Designing a minibinder against 3-oxoadipate enol-lactone hydrolase

The target, 3-oxoadipate enol-lactone hydrolase from Actinomycetes: MTPPFVLLHPLGSDRHFWDPVRAALGQHHSIALDLPGHGAAPALPVGTSLAAYSDTVAQQIARLGTPVHLVGISLGGLVAQQLAATRPALVASAYLVDTVPVYPEPMQQMWRDRAHTARTEGLGPLVDPMVAMWFTPELADAGDPRVLQACSTFRATDPEGYARSCDLLAGADVRALLTPDLPPTVVVCGEDDTPPFRDAAEWMARVTGAEPVYWLPGKHACAVEFPDRFAAVLLSAVPA

The starting design, a helical minibinder of 74 residues: MITERDFLEALRRYGRRNPEFERDLRDDLADIAGLPALLRRYRSADEAVSMLLFFTTRAGRRALRAALRREARR

A model of the two together, with the target as the first chain:
């Protein structure tokens, strides 16, 4: 019996982000969770820390009674870093996907701006920026069902839950937690994700001893645009 | 090499859905001398537009430009 995969979605999504990856994993046990303020999960109070998001996930993992392969993309990747560092007994291995340990200052301001937009205008104005960031132009222009589903989920996300997660992203910094002593760690990033994510992938891999970075084709949502390749990374990187 | 034409073509793809953002971005990049230096930071017009689409306000876009200029002086 192998540890299950626990899958943590990006900002503005929910547990169904992972449906293509879970299909590619086939018989391998996986559990996709909703993070606070997304899907069916209630938002945590205003000003809630990354540690509190990590605690909600840790409680769900602890109920499984076994360490897990923890997979997090973007927002979920920050949660995975926090959890792997502070609750290593729950984590058999960590997969840090298209994520950062800290956002550069201009992106910290962008997150505060997005929180304001979400609260004052809803998520409608943010849909096109999300599509441009997440998917290759080829997939987006084709109107692929995965793009349509991502848009539908994004629009259905509670604007206040989204905004509180933006506030969290603006302030998160887990660089001091990342060392070679983490549970076995794999870093994955889309070759065409934006420079801050690619640079962060190289840094995280170096400081955790996880080199080399696993580069996938695609952008921020490379894991679901190329789910067979991503599933292969998950299944092949388990320590012998 | 990314040309201004390549950038504007990529930008127009997104402007139909978010015309206020497209207008604000064009206003922020009105300094032609600054646009070539900004474009050199990216590997493609799509990457450049995607990165700049992240920034929803003029203040955020100014902060990005300032950070890129500081990095370029190293």
């Amino acid at each position: 019996m192998t540890p299950p995969f626990v899958l943590l979605h990006p900002l503005g999504s929910d547990r169904h982000f992972w449906d293509p990856v879970r299909a590619a994993l086939g018989q391998h046990h996986s559990i996709a969770l909703d993070l606070p303020g997304h899907g069916a999960a209630p938002a945590l109070p205003v000003g809630t820390s990354l540690a509190a998001y990590s605690d909600t996930v840790a409680q769900q993992i602890a109920r499984l009674g076994t360490p897990v392969h923890l997979v997090g993309i973007s927002l979920g990747g920050l949660v995975a870093q926090q959890l792997a560092a502070t609750r290593p007994a729950l984590v058999a291995s960590a997969y840090l996907v298209d994520t950062v340990p800290v956002y550069p200052e201009p992106m910290q301001q962008m997150w505060r701006d997005r929180a304001h937009t979400a609260r004052t205008e809803g998520l409608g104005p943010l849909v096109d920026p999300m599509v441009a960031m997440w998917f290759t132009p080829e997939l987006a222009d084709a109107g692929d069902p995965r793009v349509l589903q991502a848009c539908s989920t994004f629009r259905a996300t509670d604007p206040e839950g989204y905004a509180r997660s933006c506030d969290l992203l603006a302030g998160a910094d887990v660089r001091a937690l990342l060392t070679p002593d983490l549970p076995p760690t794999v870093v994955v990033c889309g070759e065409d994700d934006t420079p801050p994510f690619r640079d962060a992938a190289e840094w995280m891999a170096r400081v955790t001893g996880a080199e080399p970075v696993y580069w996938l084709p695609g952008k921020h949502a490379c894991a679901v645009e190329f789910p067979d390749r991503f599933a292969a990374v998950l299944l092949s990187a388990v320590p012998a | 090499m990314i040309t201004e034409r390549d950038f504007l073509e990529a930008l127009r793809r997104y402007g139909r859905r978010n015309p206020e953002f497209e207008r604000d971005l064009r206003d922020d990049l009105a300094d032609i001398a600054g646009l070539p230096a900004l474009l050199r930071r990216y590997r493609s017009a799509d990457e450049a537009v995607s990165m700049l689409l992240f920034f929803t306000t003029r203040a955020g876009r100014r902060a990005l430009r300032a950070a890129l200029r500081r990095e370029a002086r190293r």

The target's site has a nonpolar surface that includes Pro106, Met107, Met110, Met133, Pro195 and Pro196, along with charged residues such as Asp128, Asp192, Arg198, Asp199 and Lys219. Every structure and effect described here is computed, not measured. Each trial makes one mutation in the best design so far and is compared with it.

Q: Binder Tyr14, in helix 1, rests against target Ala132. What does Y14F do?

A: It is predicted to destabilize the complex and is dropped. No reliable pose emerges, so a role for the missing hydroxyl is only an inference.

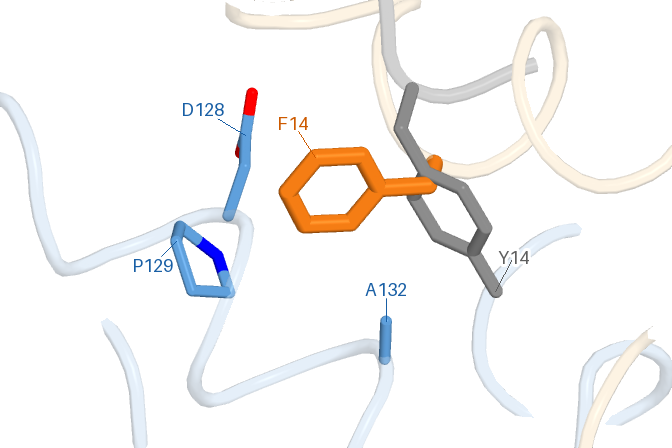
Y14F, with the old side chain in gray, the new one in orange, and target Asp128, Pro129 and Ala132 in blue. In every panel, a dashed line is a polar contact in that particular model; the text counts only contacts that most of the models share.

Q: Phe55, in a binder loop, lies against target Pro106, Met107 and Met110. How does F55R fare?

A: It is expected to hurt, so Phe55 stays. The binder's placement becomes uncertain, probably because a charged side chain suits this nonpolar patch poorly.

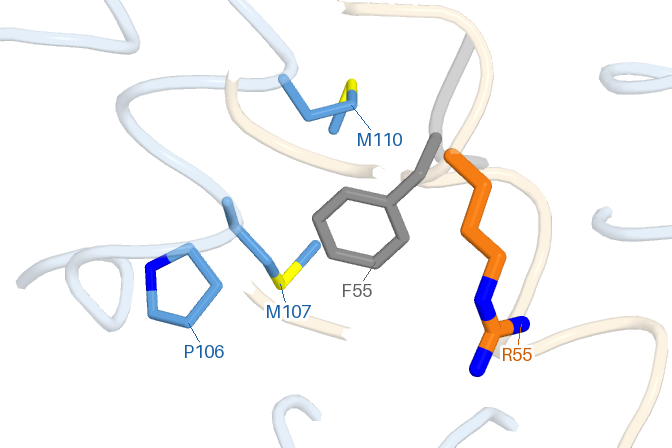
F55R, overlaid on the earlier pose, with target Pro106, Met107 and Met110.

Q: Binder loop residue Arg43 hydrogen-bonds to the target's Glu191 backbone, forms a salt bridge with Asp192 and leans on the like-charged Arg198. What happens with R43K?

A: The prediction is a less stable complex with no clear pose, and the mutation is discarded. Lysine keeps the charge, so arginine's reach or its hydrogen-bonding head may be what matters.

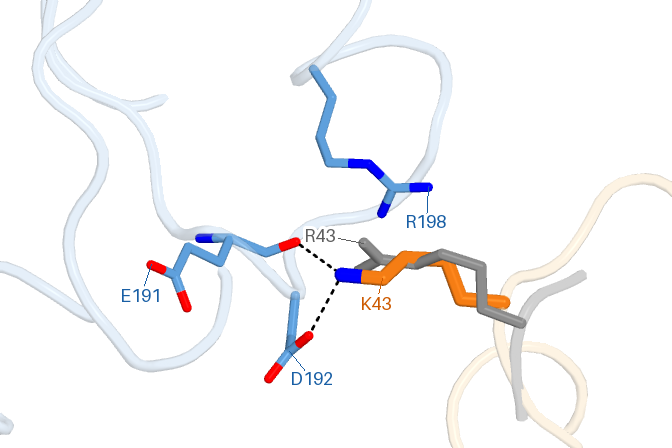
R43K beside target Glu191, Asp192 and Arg198.

Q: Gly60, in binder helix 5, just grazes target Asp113. What comes of G60L?

A: Leucine is expected to hurt and is not kept. Its contacts cannot be assigned, but a bulky nonpolar group may fit badly beside the aspartate.

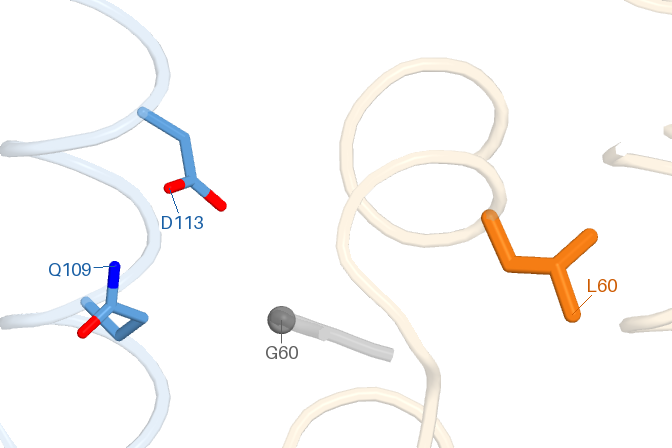
G60L, overlaid on the earlier pose, with target Gln109 and Asp113.

Q: Met51, in binder helix 4, sits against target Thr194 and Pro196. What is the effect of M51A?

A: It is predicted to destabilize the complex, so Met51 remains. The pose is unresolved, and alanine is probably too short to replace methionine's packing.

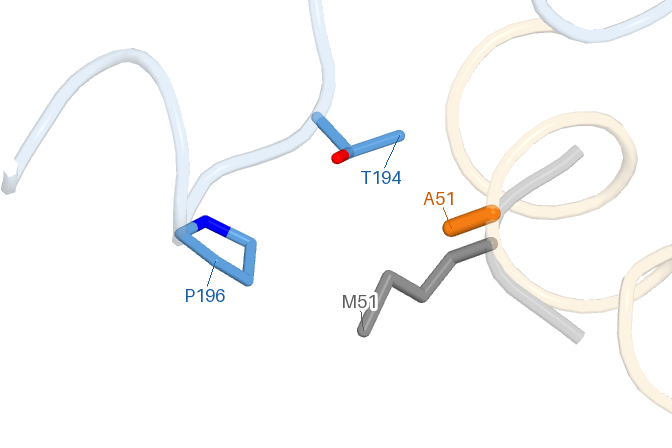
M51A with target Thr194 and Pro196.

Q: Ala63, in binder helix 5, makes marginal contact with target Pro106. What about A63V?

A: This mutation is expected to hurt and is set aside. There is no dependable pose, and so faint an original contact does not explain the loss.

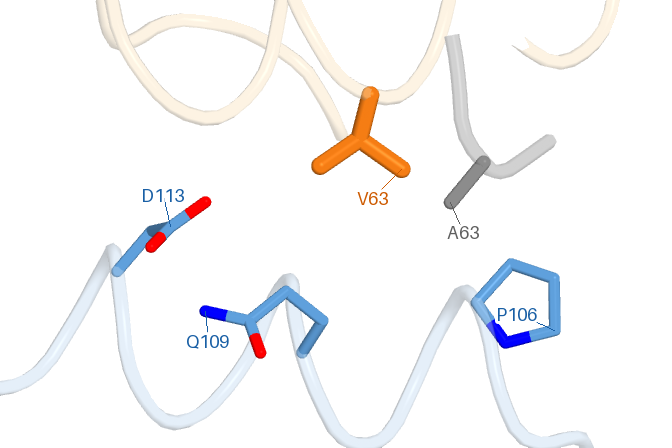
A63V near target Pro106, Gln109 and Asp113.

Q: Binder Arg43 meets target Glu191, Asp192 and Arg198. How does an aromatic ring, R43Y, do there?

A: Tyrosine is predicted to destabilize the complex and is rejected. The pose is uncertain, but as with lysine, losing arginine's particular polar contacts is a plausible cause.

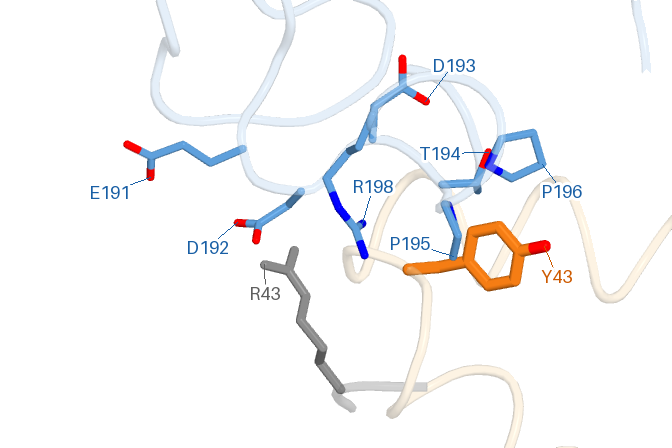
R43Y, overlaid on the earlier pose, with target Glu191 through Pro196 and Arg198.

Q: Phe54, in binder helix 4, contacts target Met107, Met110 and Met133, and its backbone hydrogen-bonds to Arg114. What does F54M do?

A: It is predicted to stabilize the complex, and this variant becomes the best design so far. Met54 keeps the backbone bond and the contacts with target Met107 and Met133, while trading Met110 for Thr194. A flexible nonpolar chain may settle among the methionines more easily than a rigid ring.

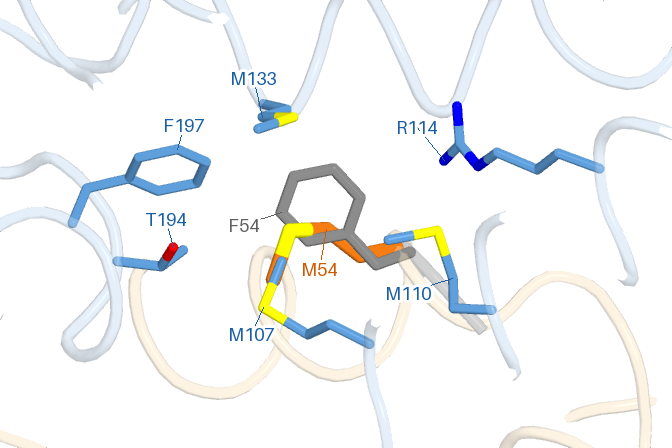
F54M among target Met107, Met110, Arg114, Met133 and Thr194.

Q: Asp46, in binder helix 4, touches target Pro137 and forms a salt bridge with Lys219. What follows from D46R?

A: It is expected to hurt badly, so Asp46 is retained. No trustworthy pose results. The likely reason is that attraction to the target's lysine turns into repulsion.

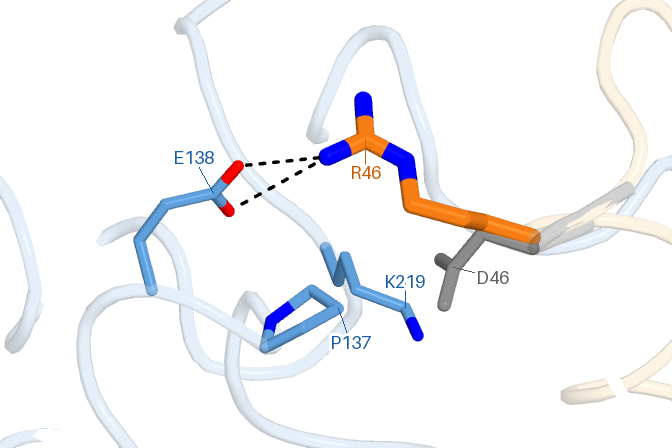
D46R with target Pro137, Glu138 and Lys219.

Q: Binder Arg43 pairs with target Asp192 but also lies near the positive Arg198. How does the charge reversal R43D fare?

A: A large destabilization is predicted, and arginine stays. The binder has no settled placement. Aspartate presumably loses arginine's contacts, as the other replacements may, and could also repel target Asp192.

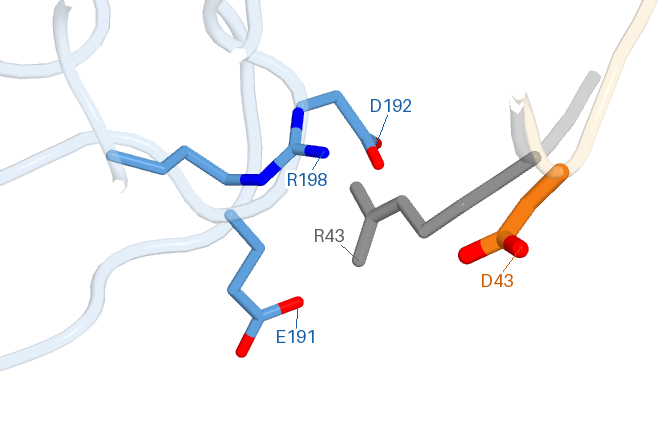
R43D, overlaid on the earlier pose, with target Glu191, Asp192 and Arg198.

Q: Glu47, in binder helix 4, lies against target Pro195 and forms a salt bridge with Arg198. What happens with E47R?

A: It is predicted to destabilize the complex greatly and is dropped. The pose is unreliable, but a long, positive side chain may crowd this spot and repel target Arg198.

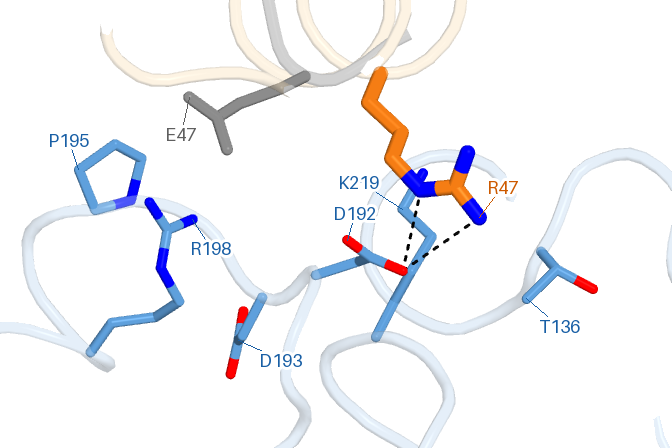
E47R with target Asp192, Pro195, Arg198 and Lys219.

Q: Leu53, in binder helix 4, now only brushes target Arg114, Pro129 and Ala132. What is the effect of L53A?

A: It is expected to help greatly, and it joins F54M in the best design so far. Ala53 still lightly touches target Arg114 and Pro129, so the contacts do not explain the gain. Perhaps a smaller side chain lets the helix seat better.

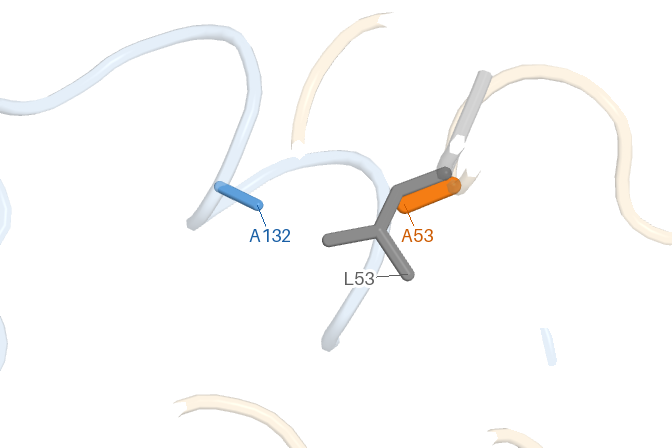
L53A beside target Ala132.

Q: Binder Asp46 still contacts target Pro137 and pairs with Lys219. What about the nonpolar D46L?

A: The complex is predicted to be far less stable, with no clear pose, and the mutation is discarded. Together with D46R, this suggests that the position favors a short acidic side chain.

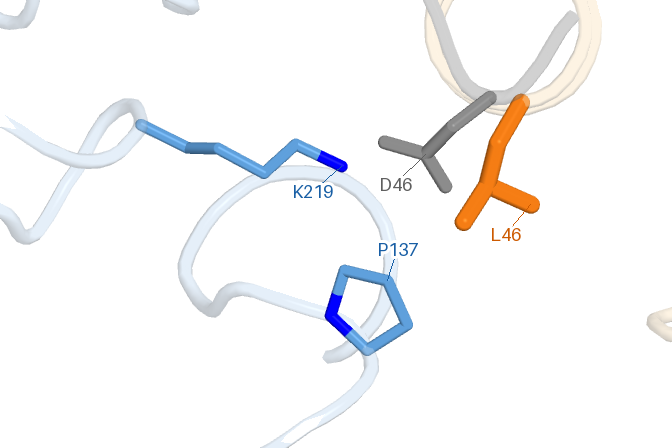
D46L with target Pro137 and Lys219.

Q: Binder Tyr14 now rests on both Asp128 and Ala132 of the target. How does Y14K do?

A: It is expected to hurt severely, so Tyr14 stays. Lys14 keeps the contact with target Ala132, loses Asp128 and comes close to Lys219. Repulsion and the loss of tyrosine's packing probably outweigh a new salt bridge between binder Arg17 and target Asp128.

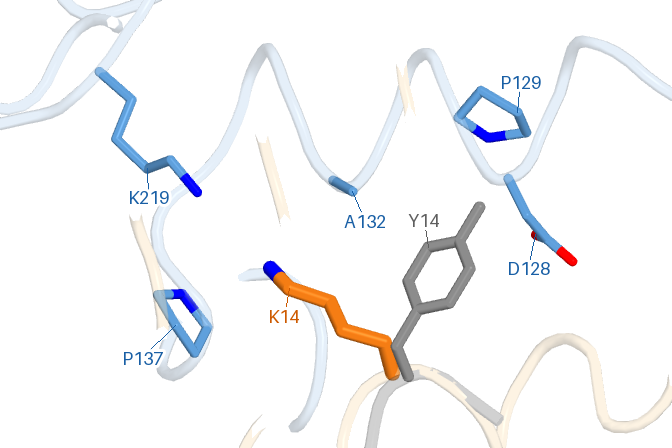
Y14K with target Asp128, Ala132 and Lys219.

Q: Asn18, in a binder loop, sits against target Asp128. What comes of N18L?

A: It is predicted to destabilize the complex and is not carried forward. Leu18 touches target Asp128 and Pro129, and binder Arg17 gains packing and a hydrogen bond to the backbone of target Ala140, but binder Tyr14 loses its contact with Asp128. The aspartate may prefer a polar neighbor, whatever contacts are added nearby.

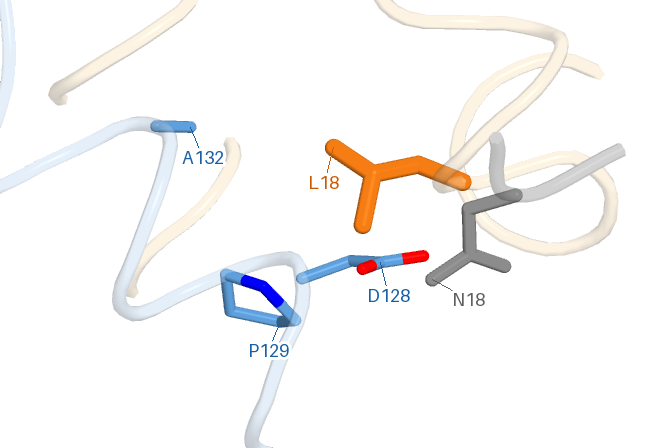
N18L with target Asp128, Pro129 and Ala132.

Q: Binder Glu47 still lies on target Pro195 and pairs with Arg198. What does E47S do?

A: Serine is expected to help and is kept. Ser47 gives up those contacts and hydrogen-bonds to the backbone of target Asp192. Binder Arg41 gains packing against target Pro195 and a salt bridge with Asp199. Binder Arg17 switches its salt bridge from target Asp141 to Asp128, while binder Arg13 loses target Pro137 and Asp141. A small polar residue may allow a shift in seating that the longer glutamate and arginine do not.

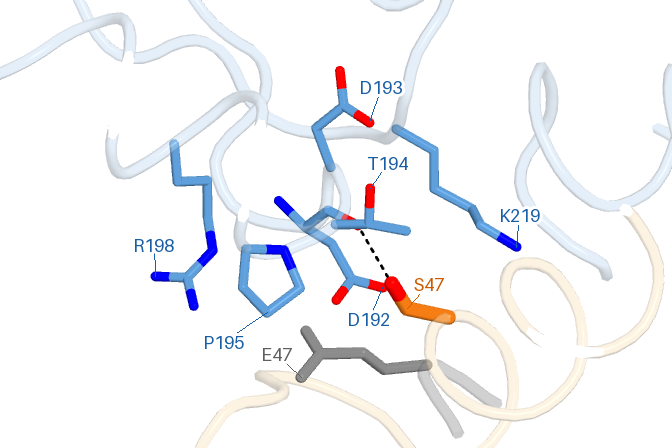
E47S with target Asp192, Pro195 and Arg198.

The best design overall carries E47S, L53A and F54M: MITERDFLEALRRYGRRNPEFERDLRDDLADIAGLPALLRRYRSADSAVSMLAMFTTRAGRRALRAALRREARR

It is predicted to form a far more stable complex than the starting design, and its interface is modelled with confidence.

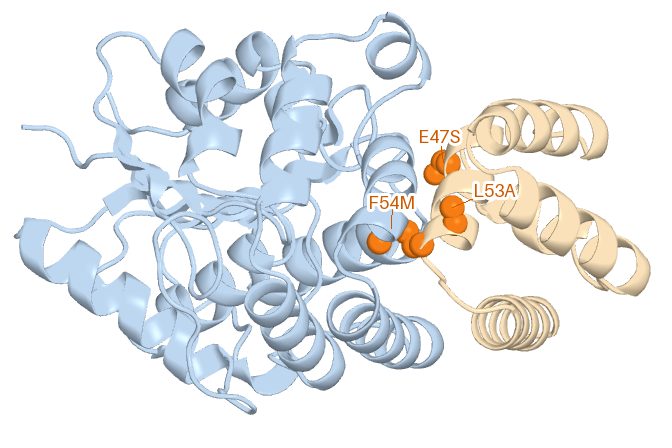
The final complex, with the target in pale blue, the binder in pale orange and the side chains that differ from the start as orange spheres.

The predictions favor a binder with a nonpolar center on helix 4 and the following loop. Binder Met51, Met54 and Phe55 together cover the target's methionines and neighboring prolines, with methionine preferred to phenylalanine at 54. Beside them, small side chains do better: alanine at 53 and a hydrogen-bonding serine at 47.

Around that center, the predictions favor polar residues. Binder Tyr14, Arg17 and Asn18 gather at target Asp128, and binder Arg41 pairs with target Asp199. Binder Arg43, against target Asp192, and Asp46, against target Pro137, outperform every replacement tried, although their earlier salt bridges are absent from the final model.

The changes predicted to be worth avoiding in the binder are positive charge at 14, 46, 47 or 55, removal of the hydroxyl at 14, shortening of Met51 to alanine, leucine at 18 or 46, and added nonpolar bulk at 60 or 63.